The target was an acyl carrier protein from Bacillota: MTFEKVAQILADYKGIDVAEVKPESTFTELGLDSLDTVELIMSIEDTFGVSIEMDENLKCVNDIVALIDAGK

The starting design was a 94-residue minibinder: SPELERVRRYRRLLAELKEAAARADADRMEELLRPFGGEHAELMRALYQALPAMKEYVETDDEREKATDMRFVRLVFTAADWLLNEMEAEARAQ

The site was an acidic stretch of the target, roughly D33 to E56, with hydrophobic L35, V38 and M42 among the charges. The binder met it with helices 3 and 4. Nothing here was made or tested: structures and binding effects alike were computed. Each round mutated the best binder so far, which we'll call the reference.

## Round 1: T78P+N85D

We began on helix 4, where T78 grazed target M54 and N85 hydrogen-bonded to target E56. The T78P+N85D variant was predicted to be the weaker binder. It had no reliable docking position. Proline may have distorted the helix, and aspartate may have repelled E56.

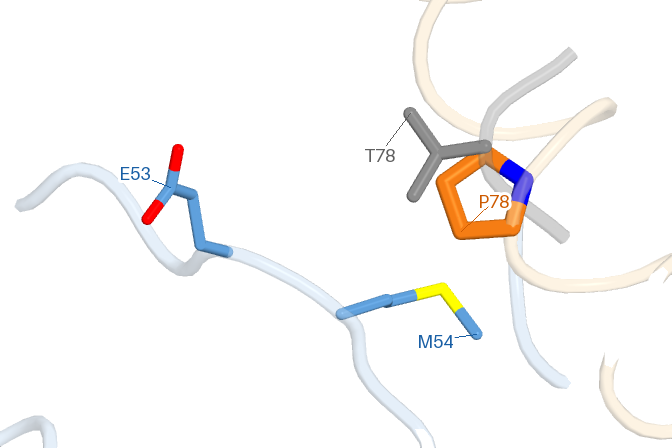
T78P near target E53 and M54, with the old side chain gray, the new one orange and target residues blue. Here and below, any dashes link polar atoms that lie close in one sampled model; only those that persist from model to model count as bonds in the text.

## Round 2: A46L+T68R

A46, on helix 3, had no lasting contact, and T68, on helix 4, brushed target M42. With A46L+T68R, the modelled complex bound more tightly. L46 rested against target S34 and L35, while R68 lay along M42 and formed a salt bridge with target D46. Longer side chains apparently reached unused surface, and this became the reference.

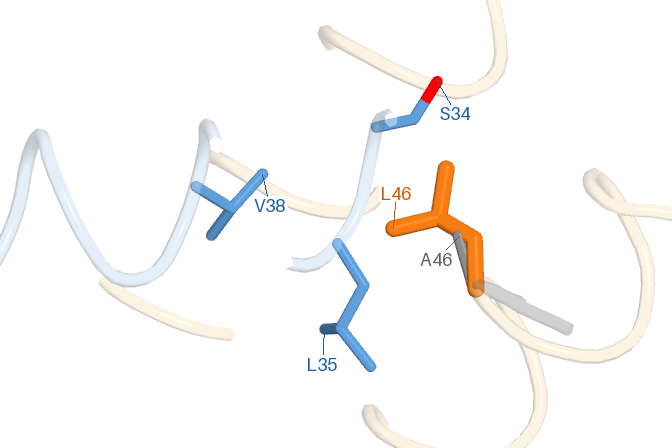
A46L near target S34, L35 and V38.

## Round 3: E42V+F72S+A79G

Binder E42 hydrogen-bonded to target S34, despite sitting near negatively charged D33. F72 covered target V38 and M42, and A79 skimmed V38. On introducing E42V+F72S+A79G, binding was expected to weaken greatly. No dependable complex emerged, plausibly because hydrogen bonding, hydrophobic bulk and helix stability were sacrificed together.

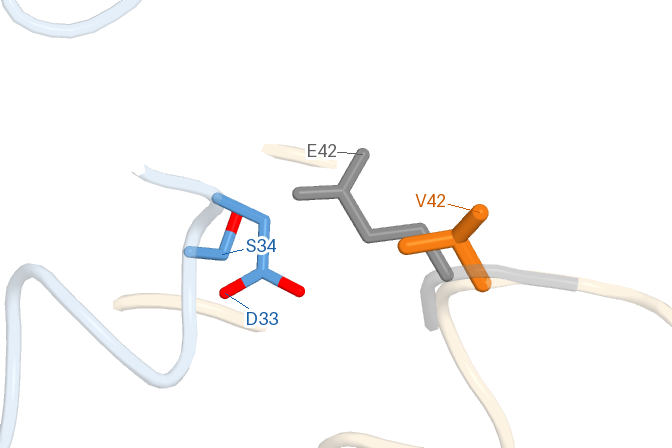
E42V, laid onto the earlier design's pose, near target D33 and S34.

## Round 4: P52R+F72Y+V76I

P52 made no steady contact, F72 lay on target V38 and M42, and V76 just reached V38. P52R+F72Y+V76I produced tighter predicted binding. R52 and I76 added no clear contacts, but Y72 kept the ring's packing and hydrogen-bonded to target E39. That may have helped, though it wasn't isolated. All three were carried forward.

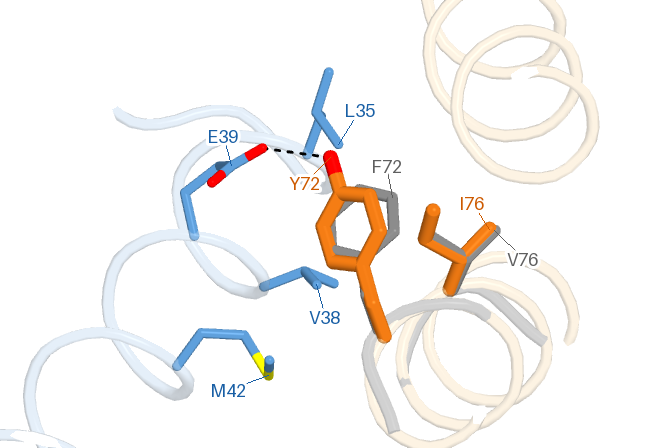
F72Y and V76I near target L35, V38, E39 and M42.

## Round 5: E42H+L46N+R71H

E42 and L46 both met target S34. R71, on helix 4, touched target M42, paired with E45 and hydrogen-bonded to the I52 backbone. E42H+L46N+R71H strongly disfavored binding in the prediction. H42 and N46 both left S34, and H71 held only E45. New contacts, including H42's hydrogen bond to target D33, apparently couldn't compensate.

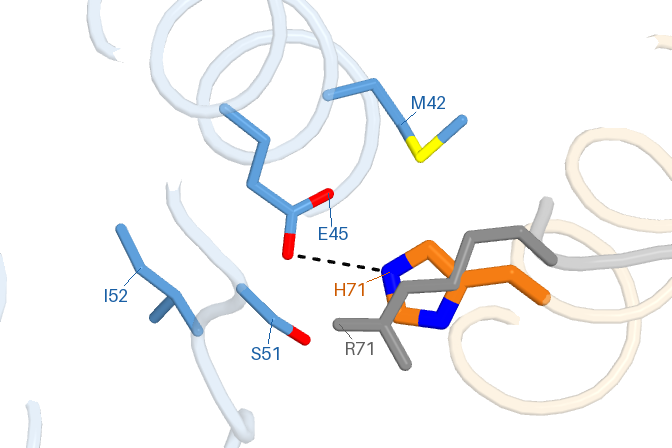
R71H near target M42, E45, S51 and I52.

## Round 6: R45E+R71N+L83F

Binder R45 bridged to target D33 and D36, R71 bridged to target E45, and L83 grazed target S34. The R45E+R71N+L83F variant was predicted to bind more weakly. The new glutamate faced D33's like charge, N71 kept only a hydrogen bond to target E45, and F83 added nothing. Binder R74 took over a salt bridge, but losing two positive charges probably hurt against this acidic surface.

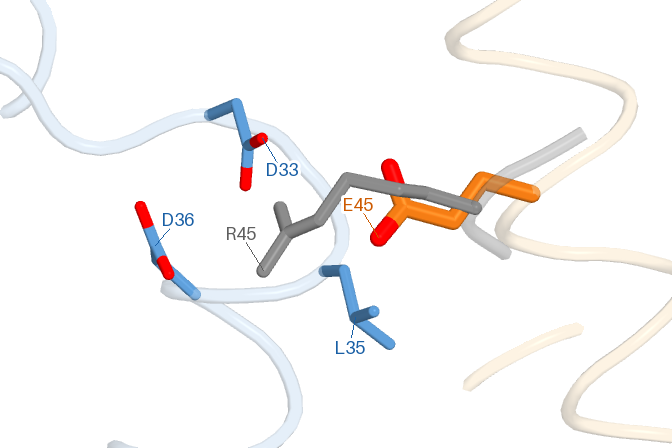
R45E near target D33, L35 and D36.

## Round 7: Q49W+Y72W+T78M

Q49 leaned on target L35, Y72 spanned V38, E39 and M42, and T78 brushed M54. With Q49W+Y72W+T78M, the computed complex bound far less tightly. All three kept their neighbors, although W72 lost the E39 hydrogen bond. The contacts hardly explained so large a drop; perhaps the bulk fitted poorly.

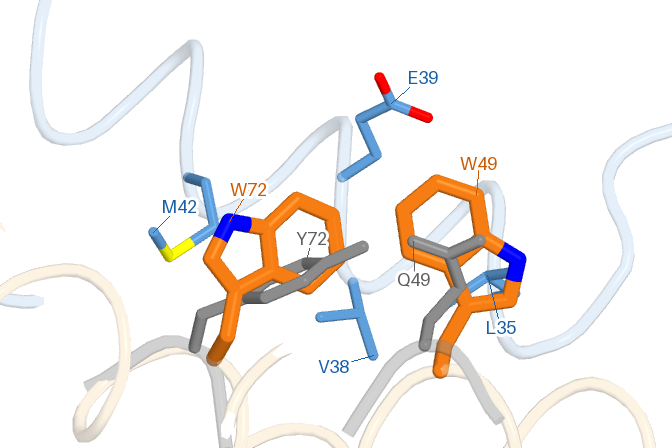
Y72W and Q49W near target L35, V38, E39 and M42.

## Round 8: E42P+L46M+I76M

E42 held target S34, L46 touched S34 and L35, and I76 skimmed V38. With E42P+L46M+I76M, binding was expected to weaken sharply. P42 lost contact and M46 let go of L35, although M76 reached L35 and V38. Proline, which cannot replace glutamate's hydrogen bonds, was a likely contributor.

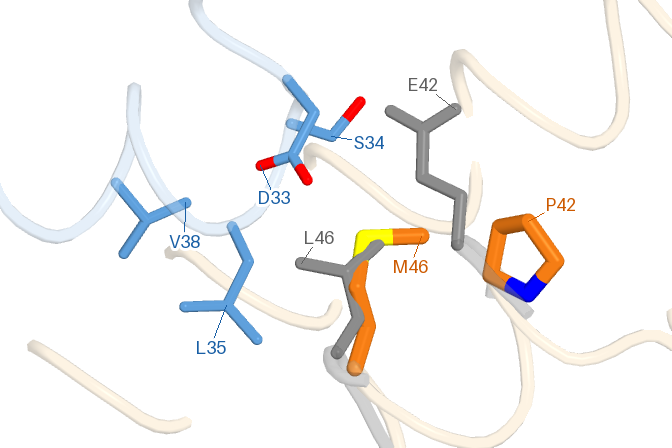
L46M and E42P near target D33, S34, L35 and V38.

## Round 9: R45F+L46Y+R68W

R45 and R68 paired with target aspartates, and L46 sat against target S34 and L35. R45F+L46Y+R68W produced much looser modelled binding. The rings still packed, and Y46 hydrogen-bonded to the S34 backbone, but the salt bridges vanished and binder E42 lost S34. Tyrosine may have crowded it out.

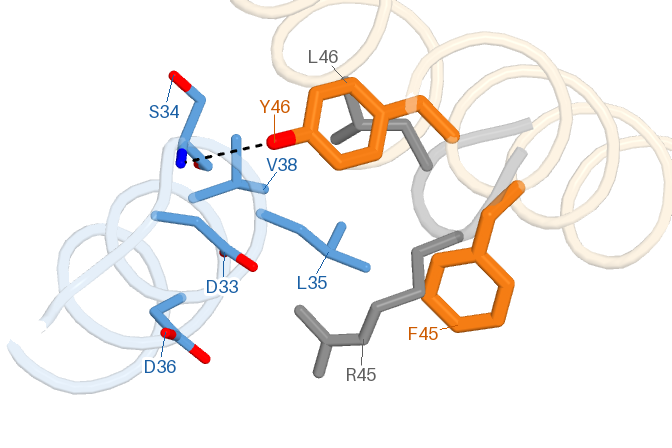
L46Y and R45F near target D33, S34, L35, D36 and V38.

## Round 10: K66R+L75R+W82R

On helix 4, K66 had no steady partner, L75 nestled among target V38, I41, M42 and M54, and W82 covered M54 through E56. K66R+L75R+W82R was predicted to disfavor binding. R75 paired with target E45 and took the I52 backbone from binder R71, but retained only M54 of its hydrophobic neighbors. R82 held just the target D55 backbone, and R66 stayed free. Charge seemed a poor trade for packing here.

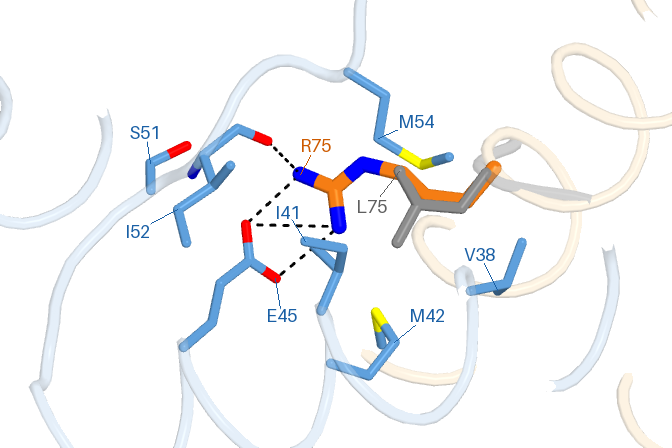
L75R near target V38, I41, M42, E45, S51, I52 and M54.

## Round 11: L32I+W82L

L32, on helix 2, had no steady contact, while W82 lay over target M54, D55 and E56. The L32I+W82L variant was computed to be the stronger binder. I32 stayed out of contact, and L82 kept all three partners. Binder T78 and A79 now packed against M54, and R71 gained a salt bridge to target E53. Perhaps the smaller residue let helix 4 settle closer. This became the reference.

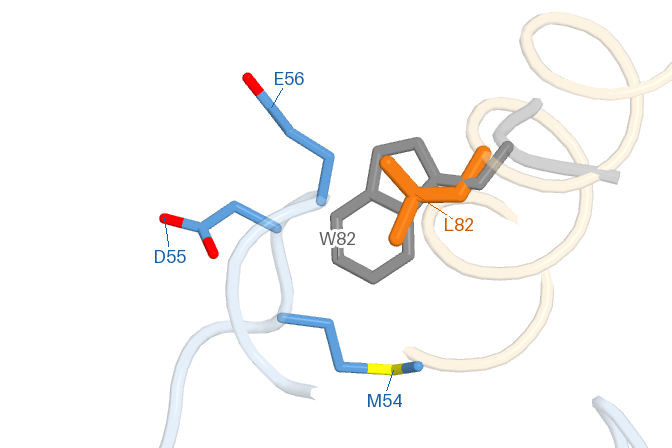
W82L near target M54, D55 and E56.

## Round 12: L82P+E86D

L82 covered that same target loop, and E86 grazed target K59. With L82P+E86D, the predicted complex bound far less tightly. Neither replacement held contact, and R71 lost target E53, suggesting that proline had disturbed helix 4.

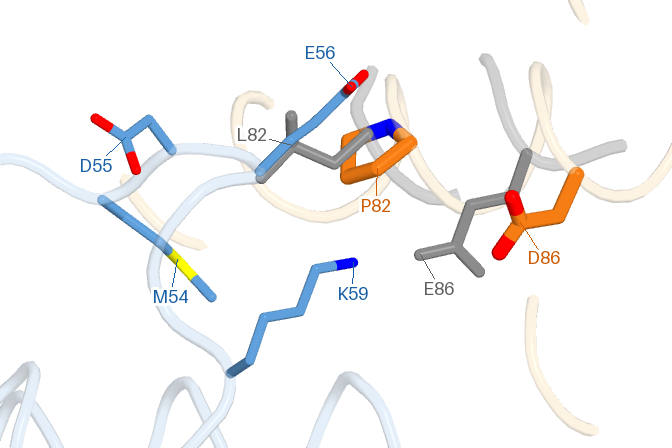
L82P and E86D near target M54, D55, E56 and K59.

## Round 13: L17F+Y72L

L17, on helix 1, had no lasting contact, and Y72 touched target V38, E39 and M42. On introducing L17F+Y72L, binding was expected to stay about the same. F17 found no partner and L72 kept only M42, so the E39 hydrogen bond looked dispensable. The reference stayed.

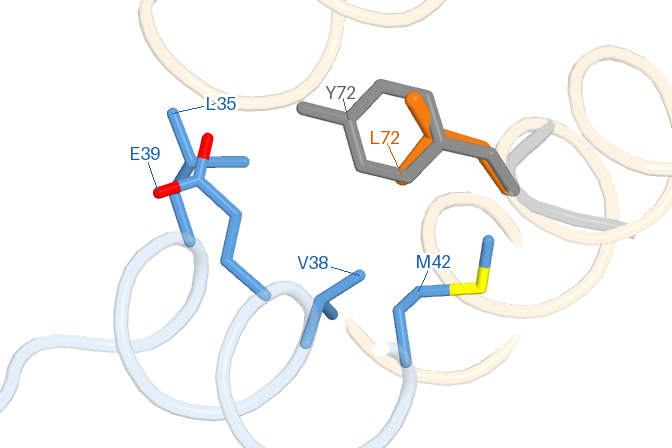
Y72L near target L35, V38, E39 and M42.

## Round 14: R45L+I76L

R45 paired with target D33, and both R45 and I76 touched L35, with I76 also on V38. R45L+I76L produced roughly equivalent predicted binding. L45 lost contact and L76 kept only V38, so this salt bridge also seemed optional. Again the reference stayed.

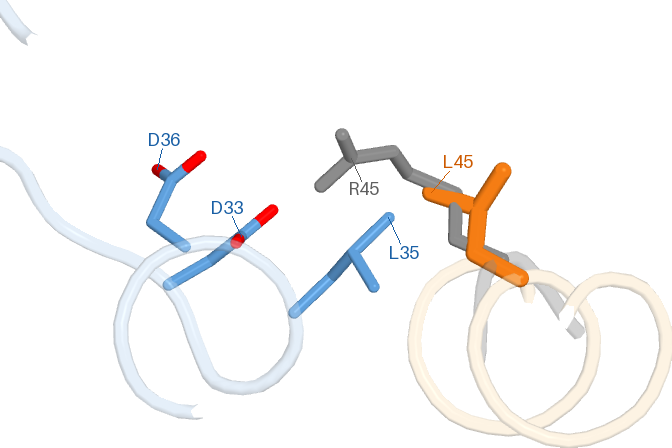
R45L near target D33, L35 and D36.

## Round 15: E42P+L46Y+L83Y

E42 hydrogen-bonded to target S34, L46 packed beside it, and L83 just reached it. E42P+L46Y+L83Y strongly disfavored modelled binding. None of the replacements held S34, and binder Q49 lost target L35, though Y46 kept it. Helix 3 had probably lost much of its grip.

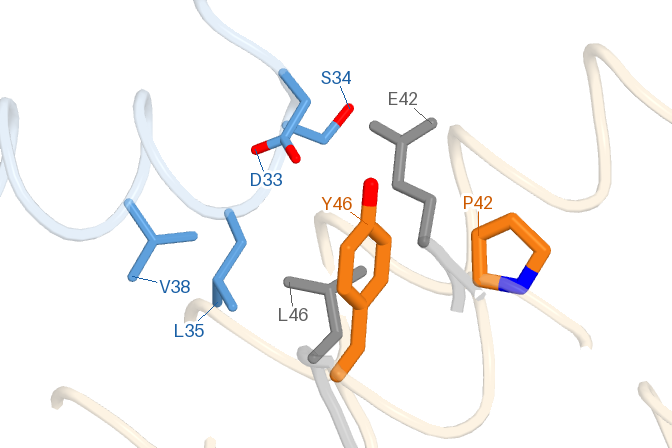
L46Y and E42P near target D33, S34, L35 and V38.

## Round 16: L46Y+L75D

L46 touched target S34 and L35, and L75 sat among target I41, M42 and M54. The L46Y+L75D variant was predicted to be a far weaker binder. No trustworthy pose was found. Burying aspartate in a hydrophobic patch on an acidic protein was probably costly, and tyrosine may have contributed.

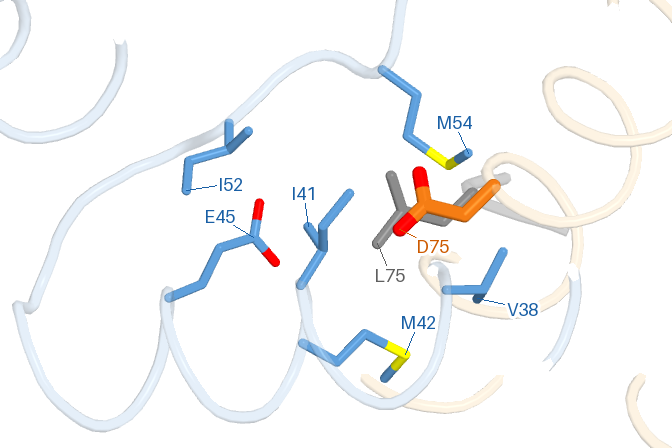
L75D near target V38, I41, M42, E45, I52 and M54.

## What the predictions favored

The best design came from round 11 and carried L32I+A46L+P52R+T68R+F72Y+V76I+W82L. It had a confidently modelled interface and was predicted to bind far better than the start: SPELERVRRYRRLLAELKEAAARADADRMEEILRPFGGEHAELMRLLYQALRAMKEYVETDDEREKARDMRYVRLIFTAADLLLNEMEAEARAQ

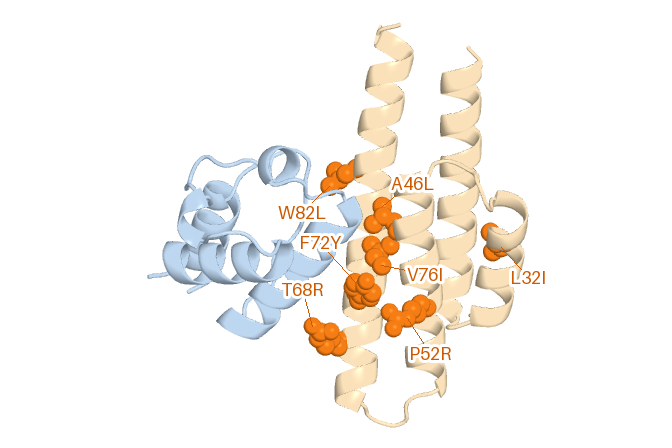
The final complex, target pale blue and binder pale orange, with side chains that differ from the start as orange spheres.

So what did this target want? Remembering that mutations always came in groups, the predictions favored a hydrophobic center with polar edges. That meant binder leucines at 46 against target S34 and L35, at 75 against I41, M42 and M54, and at 82 against the M54 loop. Tyrosine or leucine served at binder position 72, and isoleucine or leucine at 76.

At the edges, they favored binder E42 hydrogen-bonding to target S34, R68 reaching target D46, and R71 engaging target E45, E53 and the I52 backbone. Binder R45 could give way to leucine.

The things to avoid, in these predictions, were prolines within the contacting helices, charge at binder position 75, an acid at 45 facing target D33, and added aromatic bulk where a smaller side chain already fitted.